# Tuning a nanobody against a Bacteroidales acylphosphatase

The target was an acylphosphatase from Bacteroidales, an enzyme that hydrolyses acyl phosphates. The site spanned a helix and the neighbouring strands, where an exposed tryptophan and several aliphatic side chains lay among charged residues. None of these nanobodies was made or assayed, so all structures and outcomes are predictions.

Target sequence: MKSVAITVKGRVQGVGYRFFILRHAKELGVKGFVKNLTNGDVYIEATGTPEQIDTLVKHCWSGPISSIVKEVIVEDSPNAHSSLFAIIS

Starting nanobody: EVQLVESGGGVVQPGGSLRLSCAASGFTFRYTSMYWYRQAAGIERELIATIDPFSNTKYVDSVKGRFTISRDNSENTMYLQMNSLRAEDTGLYYCARSGAGPDGAHYWGQGTLVTVSS

Structure prediction before any mutation:
């Protein structure tokens, strides 16, 4: 199991991005959360197998059709998650 | 800990070529967009090339067609092939990655010096 913190920059709020990530995280079985940050970024914490995390990161770069993803920053995280993936505030 | 180590700089004549390397450690390189910057004396660092995890690249106009950024995810290494070098290309060359968080502060290497003697 691997835990990561992900910051997504670009036109990523108000475009369905968090629901896009929620859907894919649930399909993969990844635990954690996604939220909007006040600076316009989307922030994710996720726990899963290395393969599940690799796939989630690819989805972060893709985003939904109305988004523009300029950067995805991934760092290791000490915060392990076991709860079903959720959008939080 | 994030570490970035540049190498391959040196002295070259105008029209010559150099290949720079950036060895990365302390993070998952294959997920990470990487950057080359350069800094001439008395000038702020200038972004010159970017490469994302899928090898999509962008260049500033002054280096397009002469410089090529590339990456080898299996070796955690980024490269800058510099051809047709000019005196104006002289400077310190830094590899970088962005940090997480609202500041977006970069992680930097120590730089490698390129001198184009003219």
């Amino acid at each position: 199991m691997k835990s990561v913190a992900i910051t997504v920059k670009g036109r990523v709020q108000g475009v369905g991005y968090r629901f896009f990530i929620l859907r894919h995280a649930k399909e993969l079985g990844v635990k954690g959360f996604v939220k909007n940050l006040t600076n316009g970024d989307v922030y994710i914490e996720a726990t899963g197998t290395p393969e599940q995390i690799d796939t989630l990161v690819k989805h972060c770069w893709s985003g939904p059709i109305s988004s523009i993803v300029k950067e995805v920053i991934v760092e290791d995280s000490p915060n392990a998650h076991s709860s079903l993936f959720a959008i939080i505030s | 800990e994030v570490q970035l180590v540049e190498s391959g700089g040196g002295v070259v004549q105008p029209g010559g070529s150099l290949r720079l390397s950036c060895a990365a450690s302390g993070f998952t390189f294959r997920y990470t967009s990487m950057y080359w910057y350069r800094q001439a004396a008395g000038i702020e660092r200038e972004l010159i090339a970017t490469i994302d995890p899928f090898s999509n690249t962008k260049y500033v106009d002054s280096v397009k067609g002469r410089f090529t950024i590339s990456r080898d995810n299996s070796e955690n290494t980024m490269y800058l092939q510099m051809n047709s070098l000019r005196a104006e290309d002289t400077g310190l060359y830094y590899c970088a990655r962005s940090g997480a968080g609202p500041d977006g502060a970069h992680y930097w290497g120590q730089g490698t010096l390129v001198t184009v003697s003219s």

Numbering runs sequentially along each chain, without an antibody scheme. Each step was built on the current lead, the best design up to that point.

## CDR3 at the strand, CDR2 at the helix

Step 1 made Arg97→Trp in CDR3, replacing an arginine that formed a salt bridge with target Glu75. With this substitution, the binder was predicted to rank far below the current lead. No reliable bound structure emerged, but tryptophan is bulky and cannot pair its charge with a carboxylate as arginine does, so the lost bridge was a likely cause.

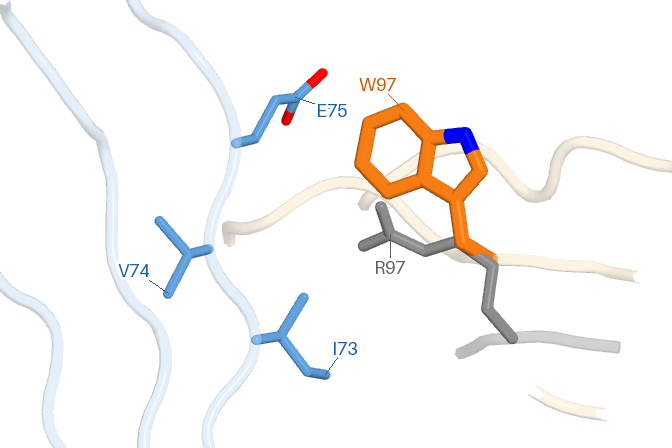
Arg97→Trp near target Ile73, Val74 and Glu75, with the old side chain gray, the new one orange and target residues blue. Here and below, any dashes link polar atoms that lie close in one sampled model; the text counts only contacts that most of the models share.

Step 2 combined Arg97→Tyr, Ser98→Gly and Gly99→Lys. Next to the bridging arginine, Ser98 had rested on target Ile73, while Gly99 grazed Ile73 and Glu75. The computed verdict was a loss. The variant's placement was uncertain, and although the missing bridge was again a suspect, the other substitutions could have contributed.

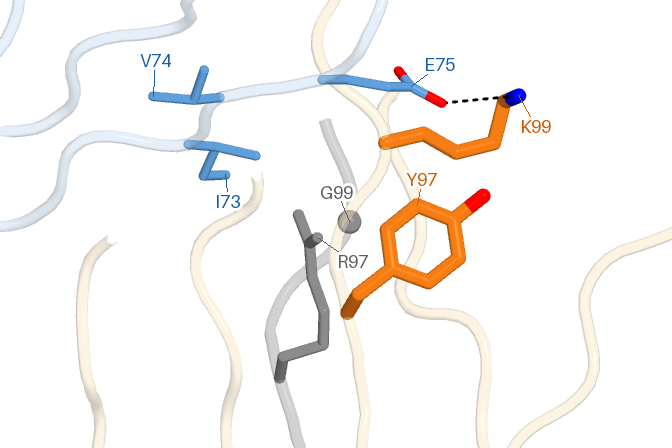
Arg97→Tyr and Gly99→Lys beside target Ile73, Val74 and Glu75.

Step 3 paired Phe54→Tyr in CDR2 with Gly101→Leu in CDR3. Phe54 had lain against target Lys58 and Trp61, and Gly101 just reached Thr7. Modelled binding trailed that of the current lead by a wide margin. With no dependable complex to inspect, either an awkward hydroxyl or the loss of a flexible glycine remained plausible.

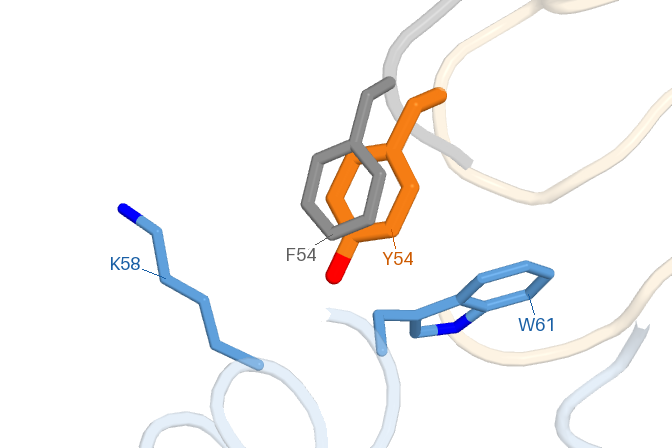
Phe54→Tyr with target Lys58 and Trp61.

Step 4 tried Asp52→Asn, neutralising a CDR2 residue in faint contact with target Trp61. Predicted affinity came out about level, and the lead was retained. The asparagine settled against Trp61, suggesting that neither this extra contact nor the charge mattered much.

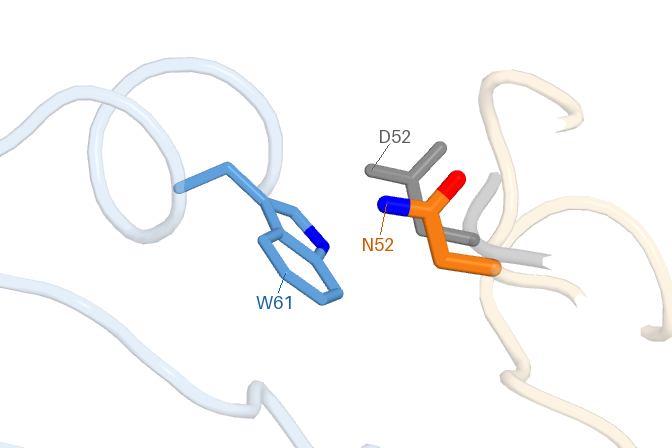
Asp52→Asn next to target Trp61.

Step 5 made Arg97→Ser and Pro102→Thr in CDR3, changing the partner of target Glu75 and a proline that skimmed target Asn39. Expected affinity was sharply reduced, and no clear binding mode remained. Large and small replacements for Arg97 had now fared poorly, which pointed to its charge, though only the tryptophan was tried alone.

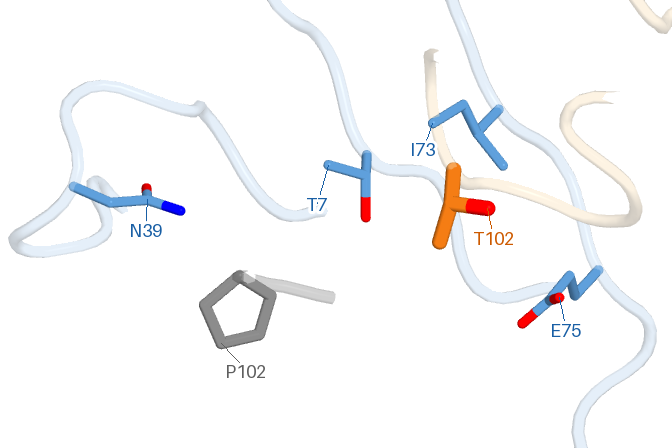
Pro102→Thr, laid onto the earlier design's pose, with target Thr7, Asn39, Ile73 and Glu75.

Step 6 made Phe54→Leu, removing the ring that met target Lys58 and Trp61. Once leucine was introduced, the nanobody became a weaker predicted binder. It could not be placed with confidence. Hydrophobicity alone was apparently insufficient, perhaps because a flat ring better covers an indole and a lysine's aliphatic stem.

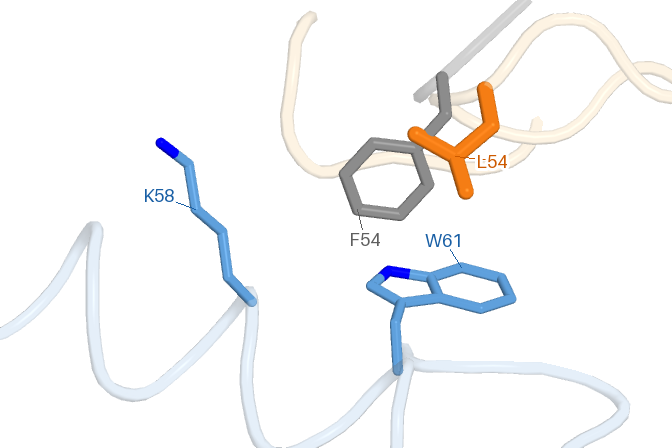
Phe54→Leu beside target Lys58 and Trp61.

## Around target Trp61 and the neighbouring surface

Step 7, still on the starting design, combined Ser33→Ala in CDR1 with Asn56→Arg in CDR2. Ser33 had lightly touched target Trp61 and Glu71, while Asn56 had no consistent partner. The variant was predicted to rank above the current lead, and both substitutions were carried forward.

Ala33 and binder Asp52 now sat against Trp61, and Arg56 brushed it. Binder Ala100 lost its packing on target Glu75, and Tyr107 lost its hydrogen bond to the same residue. A methyl group may have suited the indole better than a hydroxyl, but its effect could not be separated from the arginine's.

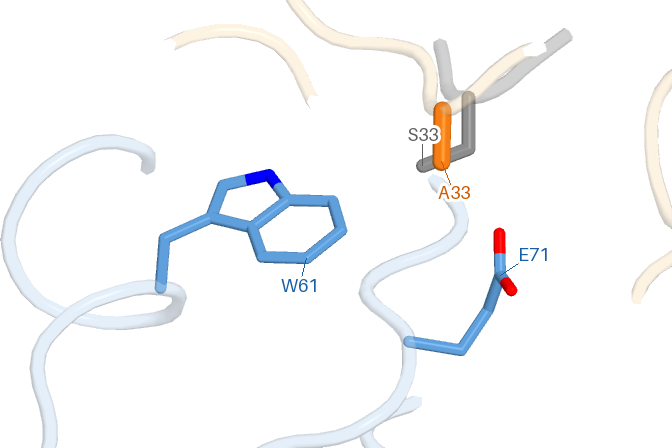
Ser33→Ala with target Trp61 and Glu71.

Step 8 introduced Tyr31→Glu, Phe54→Tyr and Ser98→Glu, one in each loop. Tyr31 had hydrogen-bonded to target Asp54 and leaned on it, Val57 and Val74. Binder Phe54 covered Lys58 and Trp61, and Ser98 met Glu71 and Ile73. The computed verdict was a heavy loss, without a trustworthy pose. Two new carboxylates facing an acidic surface probably caused repulsion, compounded by the loss of Tyr31's ring.

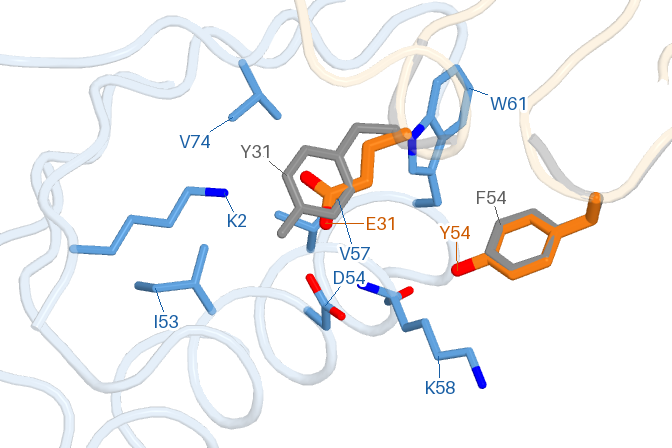
Tyr31→Glu and Phe54→Tyr, laid onto the earlier design's pose, near target Asp54, Val57, Lys58, Trp61 and Val74.

Step 9 paired Ala33→Tyr with Ala100→Asn. The first alanine had nestled against target Trp61, and the second lay at the fringe of Thr7, Ile73 and Glu75. Predicted binding fell far short of the current lead's. No convincing complex resulted, so crowding of Trp61 by the tyrosine was only one possible explanation.

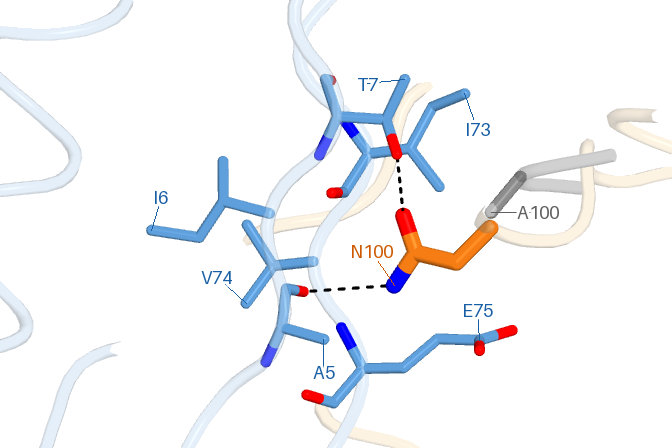
Ala100→Asn among target residues including Thr7, Ile73 and Glu75.

## CDR1 and its neighbouring loops

Step 10 made Thr32→Phe at a CDR1 position with no stable target contact. Computed affinity improved, and the variant became the current lead. The new ring lay on target Ile73 and Val74. Binder Arg30 was no longer close to the like-charged target Lys2, and Asp52 eased off Trp61. The gain belonged to this one substitution, most likely because it covered hydrophobic strand surface that threonine had left unused.

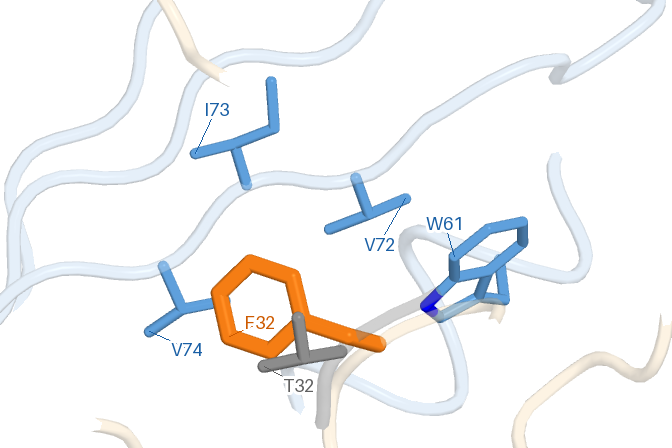
Thr32→Phe with target Trp61, Val72, Ile73 and Val74.

Step 11 combined Arg30→Tyr with Gly99→Ala. Arg30 had formed a salt bridge with target Asp54, and Gly99 had glancing contacts with Lys9 and Ile73. With both in place, the nanobody became a tighter predicted binder and took over as lead. Tyr30 hydrogen-bonded to Asp54 and packed against it, Ala99 only grazed Ile73, and binder Ala100 lost packing it had made with Ile73. Tyrosine may have more than repaid the lost bridge, or alanine may have steadied CDR3.

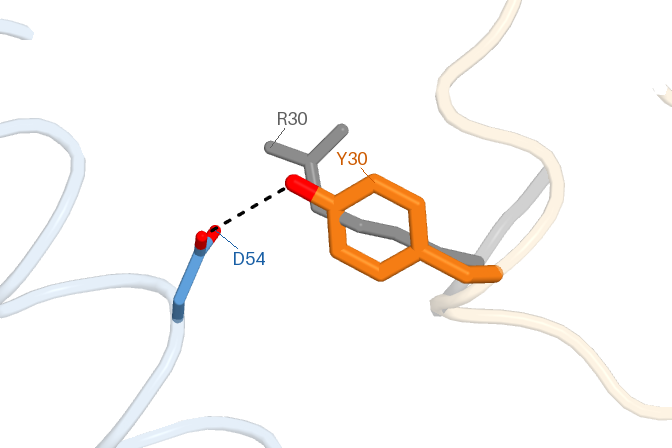
Arg30→Tyr beside target Asp54.

Step 12 made Arg56→Val and Ala100→Arg. Both old residues were peripheral, Arg56 brushing target Trp61 and Ala100 brushing Ile73 and Glu75. This binder was expected to rank far below the current lead. Its pose was unresolved, and such light contacts did not explain the drop, though arginine may have been too large at position 100.

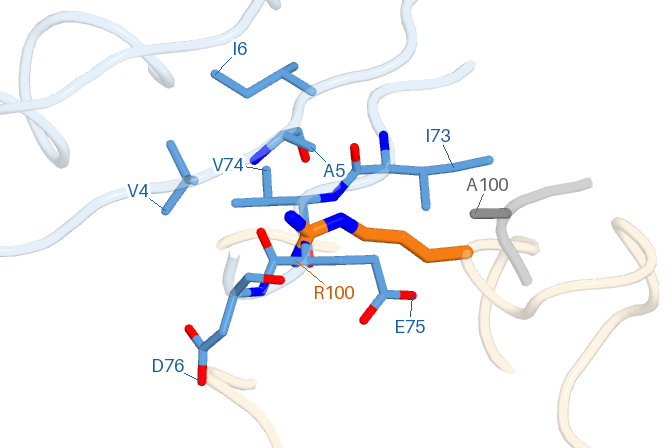
Ala100→Arg, laid onto the earlier design's pose, near target Ala5, Ile73, Glu75 and Asp76.

Step 13 rewrote CDR1 with Tyr30→Ser, Tyr31→Asp and Phe32→Asn. Together these rings had covered target Asp54, Val57, Ile73 and Val74. Both tyrosines hydrogen-bonded to Asp54, and Tyr31 also made a backbone hydrogen bond with Trp61. The predicted verdict was a large loss, with no credible bound arrangement. Small polar residues presumably gave up the hydrophobic packing while placing an acid near Asp54.

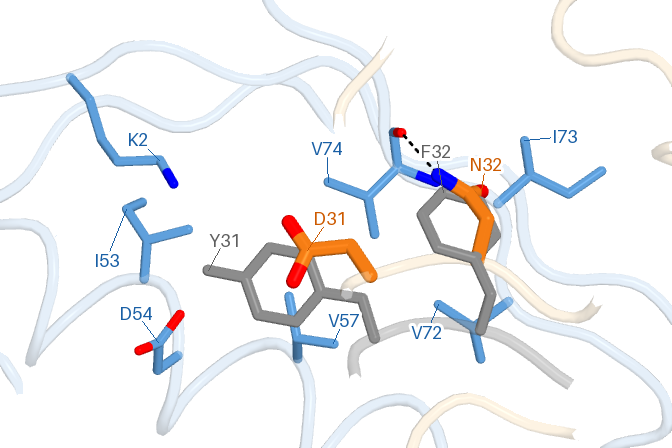
Tyr31→Asp and Phe32→Asn with target residues including Asp54, Val57, Ile73 and Val74.

## Contacts with target Trp61, Glu71 and Ile73

Step 14 paired Asp52→Leu with Ala99→Val, at residues that scarcely reached target Trp61 and Ile73, respectively. Modelled binding lagged far behind that of the current lead. Yet Leu52 packed against Trp61, Val99 skimmed Ile73 and Glu75, and binder Ala100 regained its packing on Ile73. The contacts did not account for the result, although strain in either loop was conceivable.

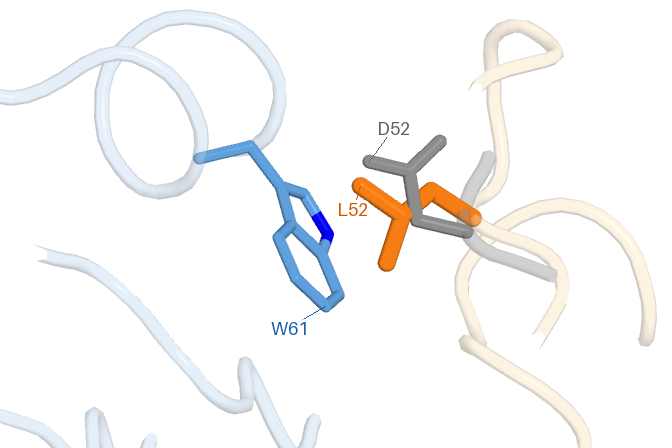
Asp52→Leu next to target Trp61.

Step 15 tried Tyr35→Trp in CDR1, where tyrosine both touched target Glu71 and hydrogen-bonded to it. The variant gave a predicted loss of affinity. Tryptophan kept the packing but not the hydrogen bond, and binder Ser98 lost its packing on Glu71. The phenolic hydroxyl therefore seemed well placed for that carboxylate.

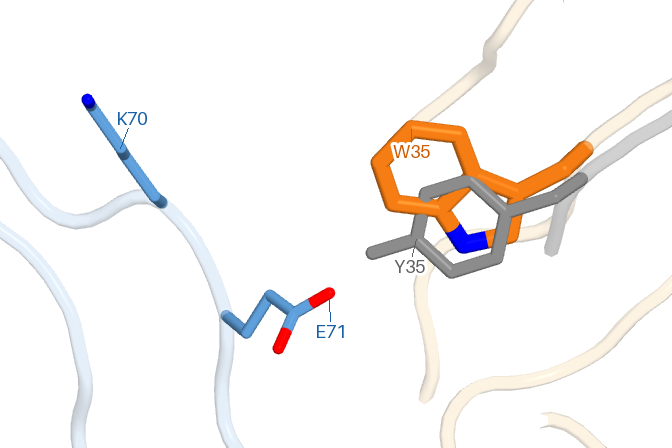
Tyr35→Trp with target Lys70 and Glu71.

Step 16 combined Asp52→Asn, Ser98→Pro and His106→Phe. Asp52 had grazed target Trp61, Ser98 had hydrogen-bonded to Glu71 while resting on it and Ile73, and His106 in CDR3 had no regular partner. Expected affinity improved, and all three substitutions were kept.

Pro98 preserved both packing contacts without the hydrogen bond, Asn52 remained marginal, and Phe106 made no lasting contact. Proline may have stiffened CDR3 in a useful shape, but the contacts did not establish a cause. Asp52→Asn alone had been neutral in the starting design.

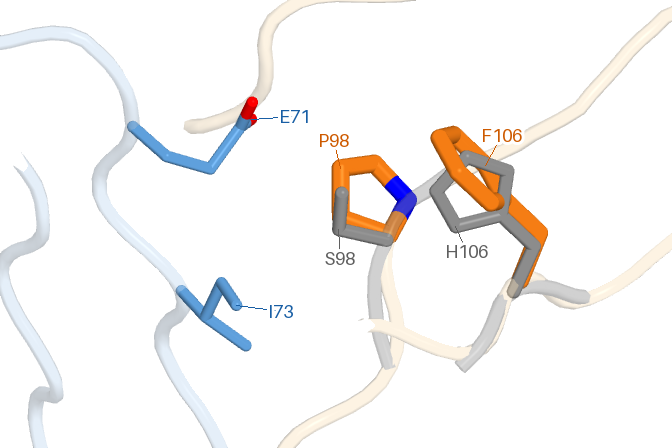
Ser98→Pro and His106→Phe with target Glu71 and Ile73.

Step 17 made Tyr31→Trp and Phe54→Pro. Tyr31 had engaged target Asp54, Val57, Trp61 and Val74, while binder Phe54 lay on Lys58 and Trp61. Once these went in, the nanobody became a much weaker predicted binder. Trp31 kept both hydrogen bonds and packed against target Lys2, Ile53, Val57 and Val74, whereas Pro54 had no persistent contact. Losing the phenyl ring was the likelier cause, consistent with step 6, though tryptophan's bulk could not be excluded.

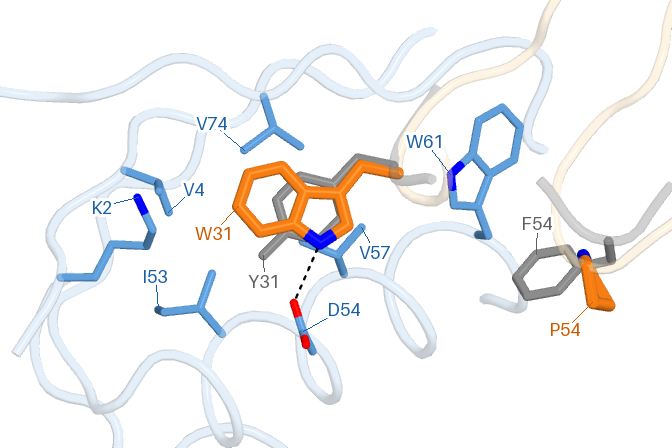
Tyr31→Trp and Phe54→Pro with target residues including Lys2, Ile53, Asp54, Val57, Trp61 and Val74.

## The whole interface

The best design came from step 16 and was predicted to rank far above the start. It carried Arg30→Tyr, Thr32→Phe, Ser33→Ala, Asp52→Asn, Asn56→Arg, Ser98→Pro, Gly99→Ala and His106→Phe, and its interface was modelled with confidence.

Final nanobody: EVQLVESGGGVVQPGGSLRLSCAASGFTFYYFAMYWYRQAAGIERELIATINPFSRTKYVDSVKGRFTISRDNSENTMYLQMNSLRAEDTGLYYCARPAAGPDGAFYWGQGTLVTVSS

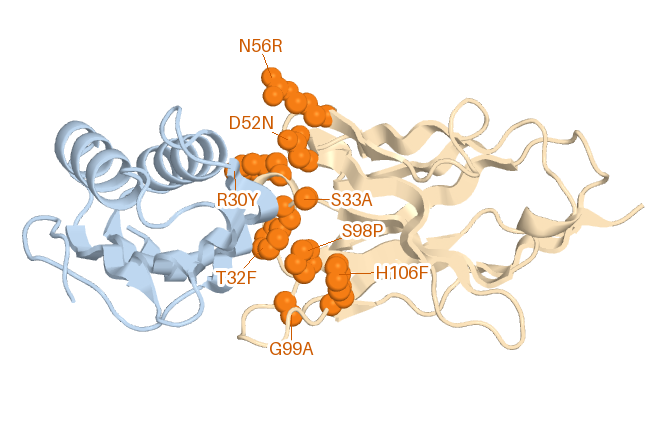
The final complex, with the target pale blue, the binder pale orange and side chains that differ from the start as orange spheres.

The predictions favored an aromatic CDR1, with Tyr30 and Tyr31 hydrogen-bonding to target Asp54, Tyr31 covering Val57 and Val74, and Phe32 covering Ile73 and Val74. Around target Trp61, they favored a small Ala33 and the Phe54 ring, alongside Pro53, which was never varied. Along the strand, they favored Tyr35's hydroxyl for target Glu71, a compact Pro98 against Glu71 and Ile73, and Arg97's positive charge for Glu75. Single substitutions supported binder positions 32, 35, 54 and 97 most directly.

They disfavored removing Arg97 or Phe54 and, less certainly because the changes came in groups, putting acids opposite the target's carboxylates or adding bulk at binder positions 33, 99 and 100. Extra contacts alone did not ensure better predicted binding.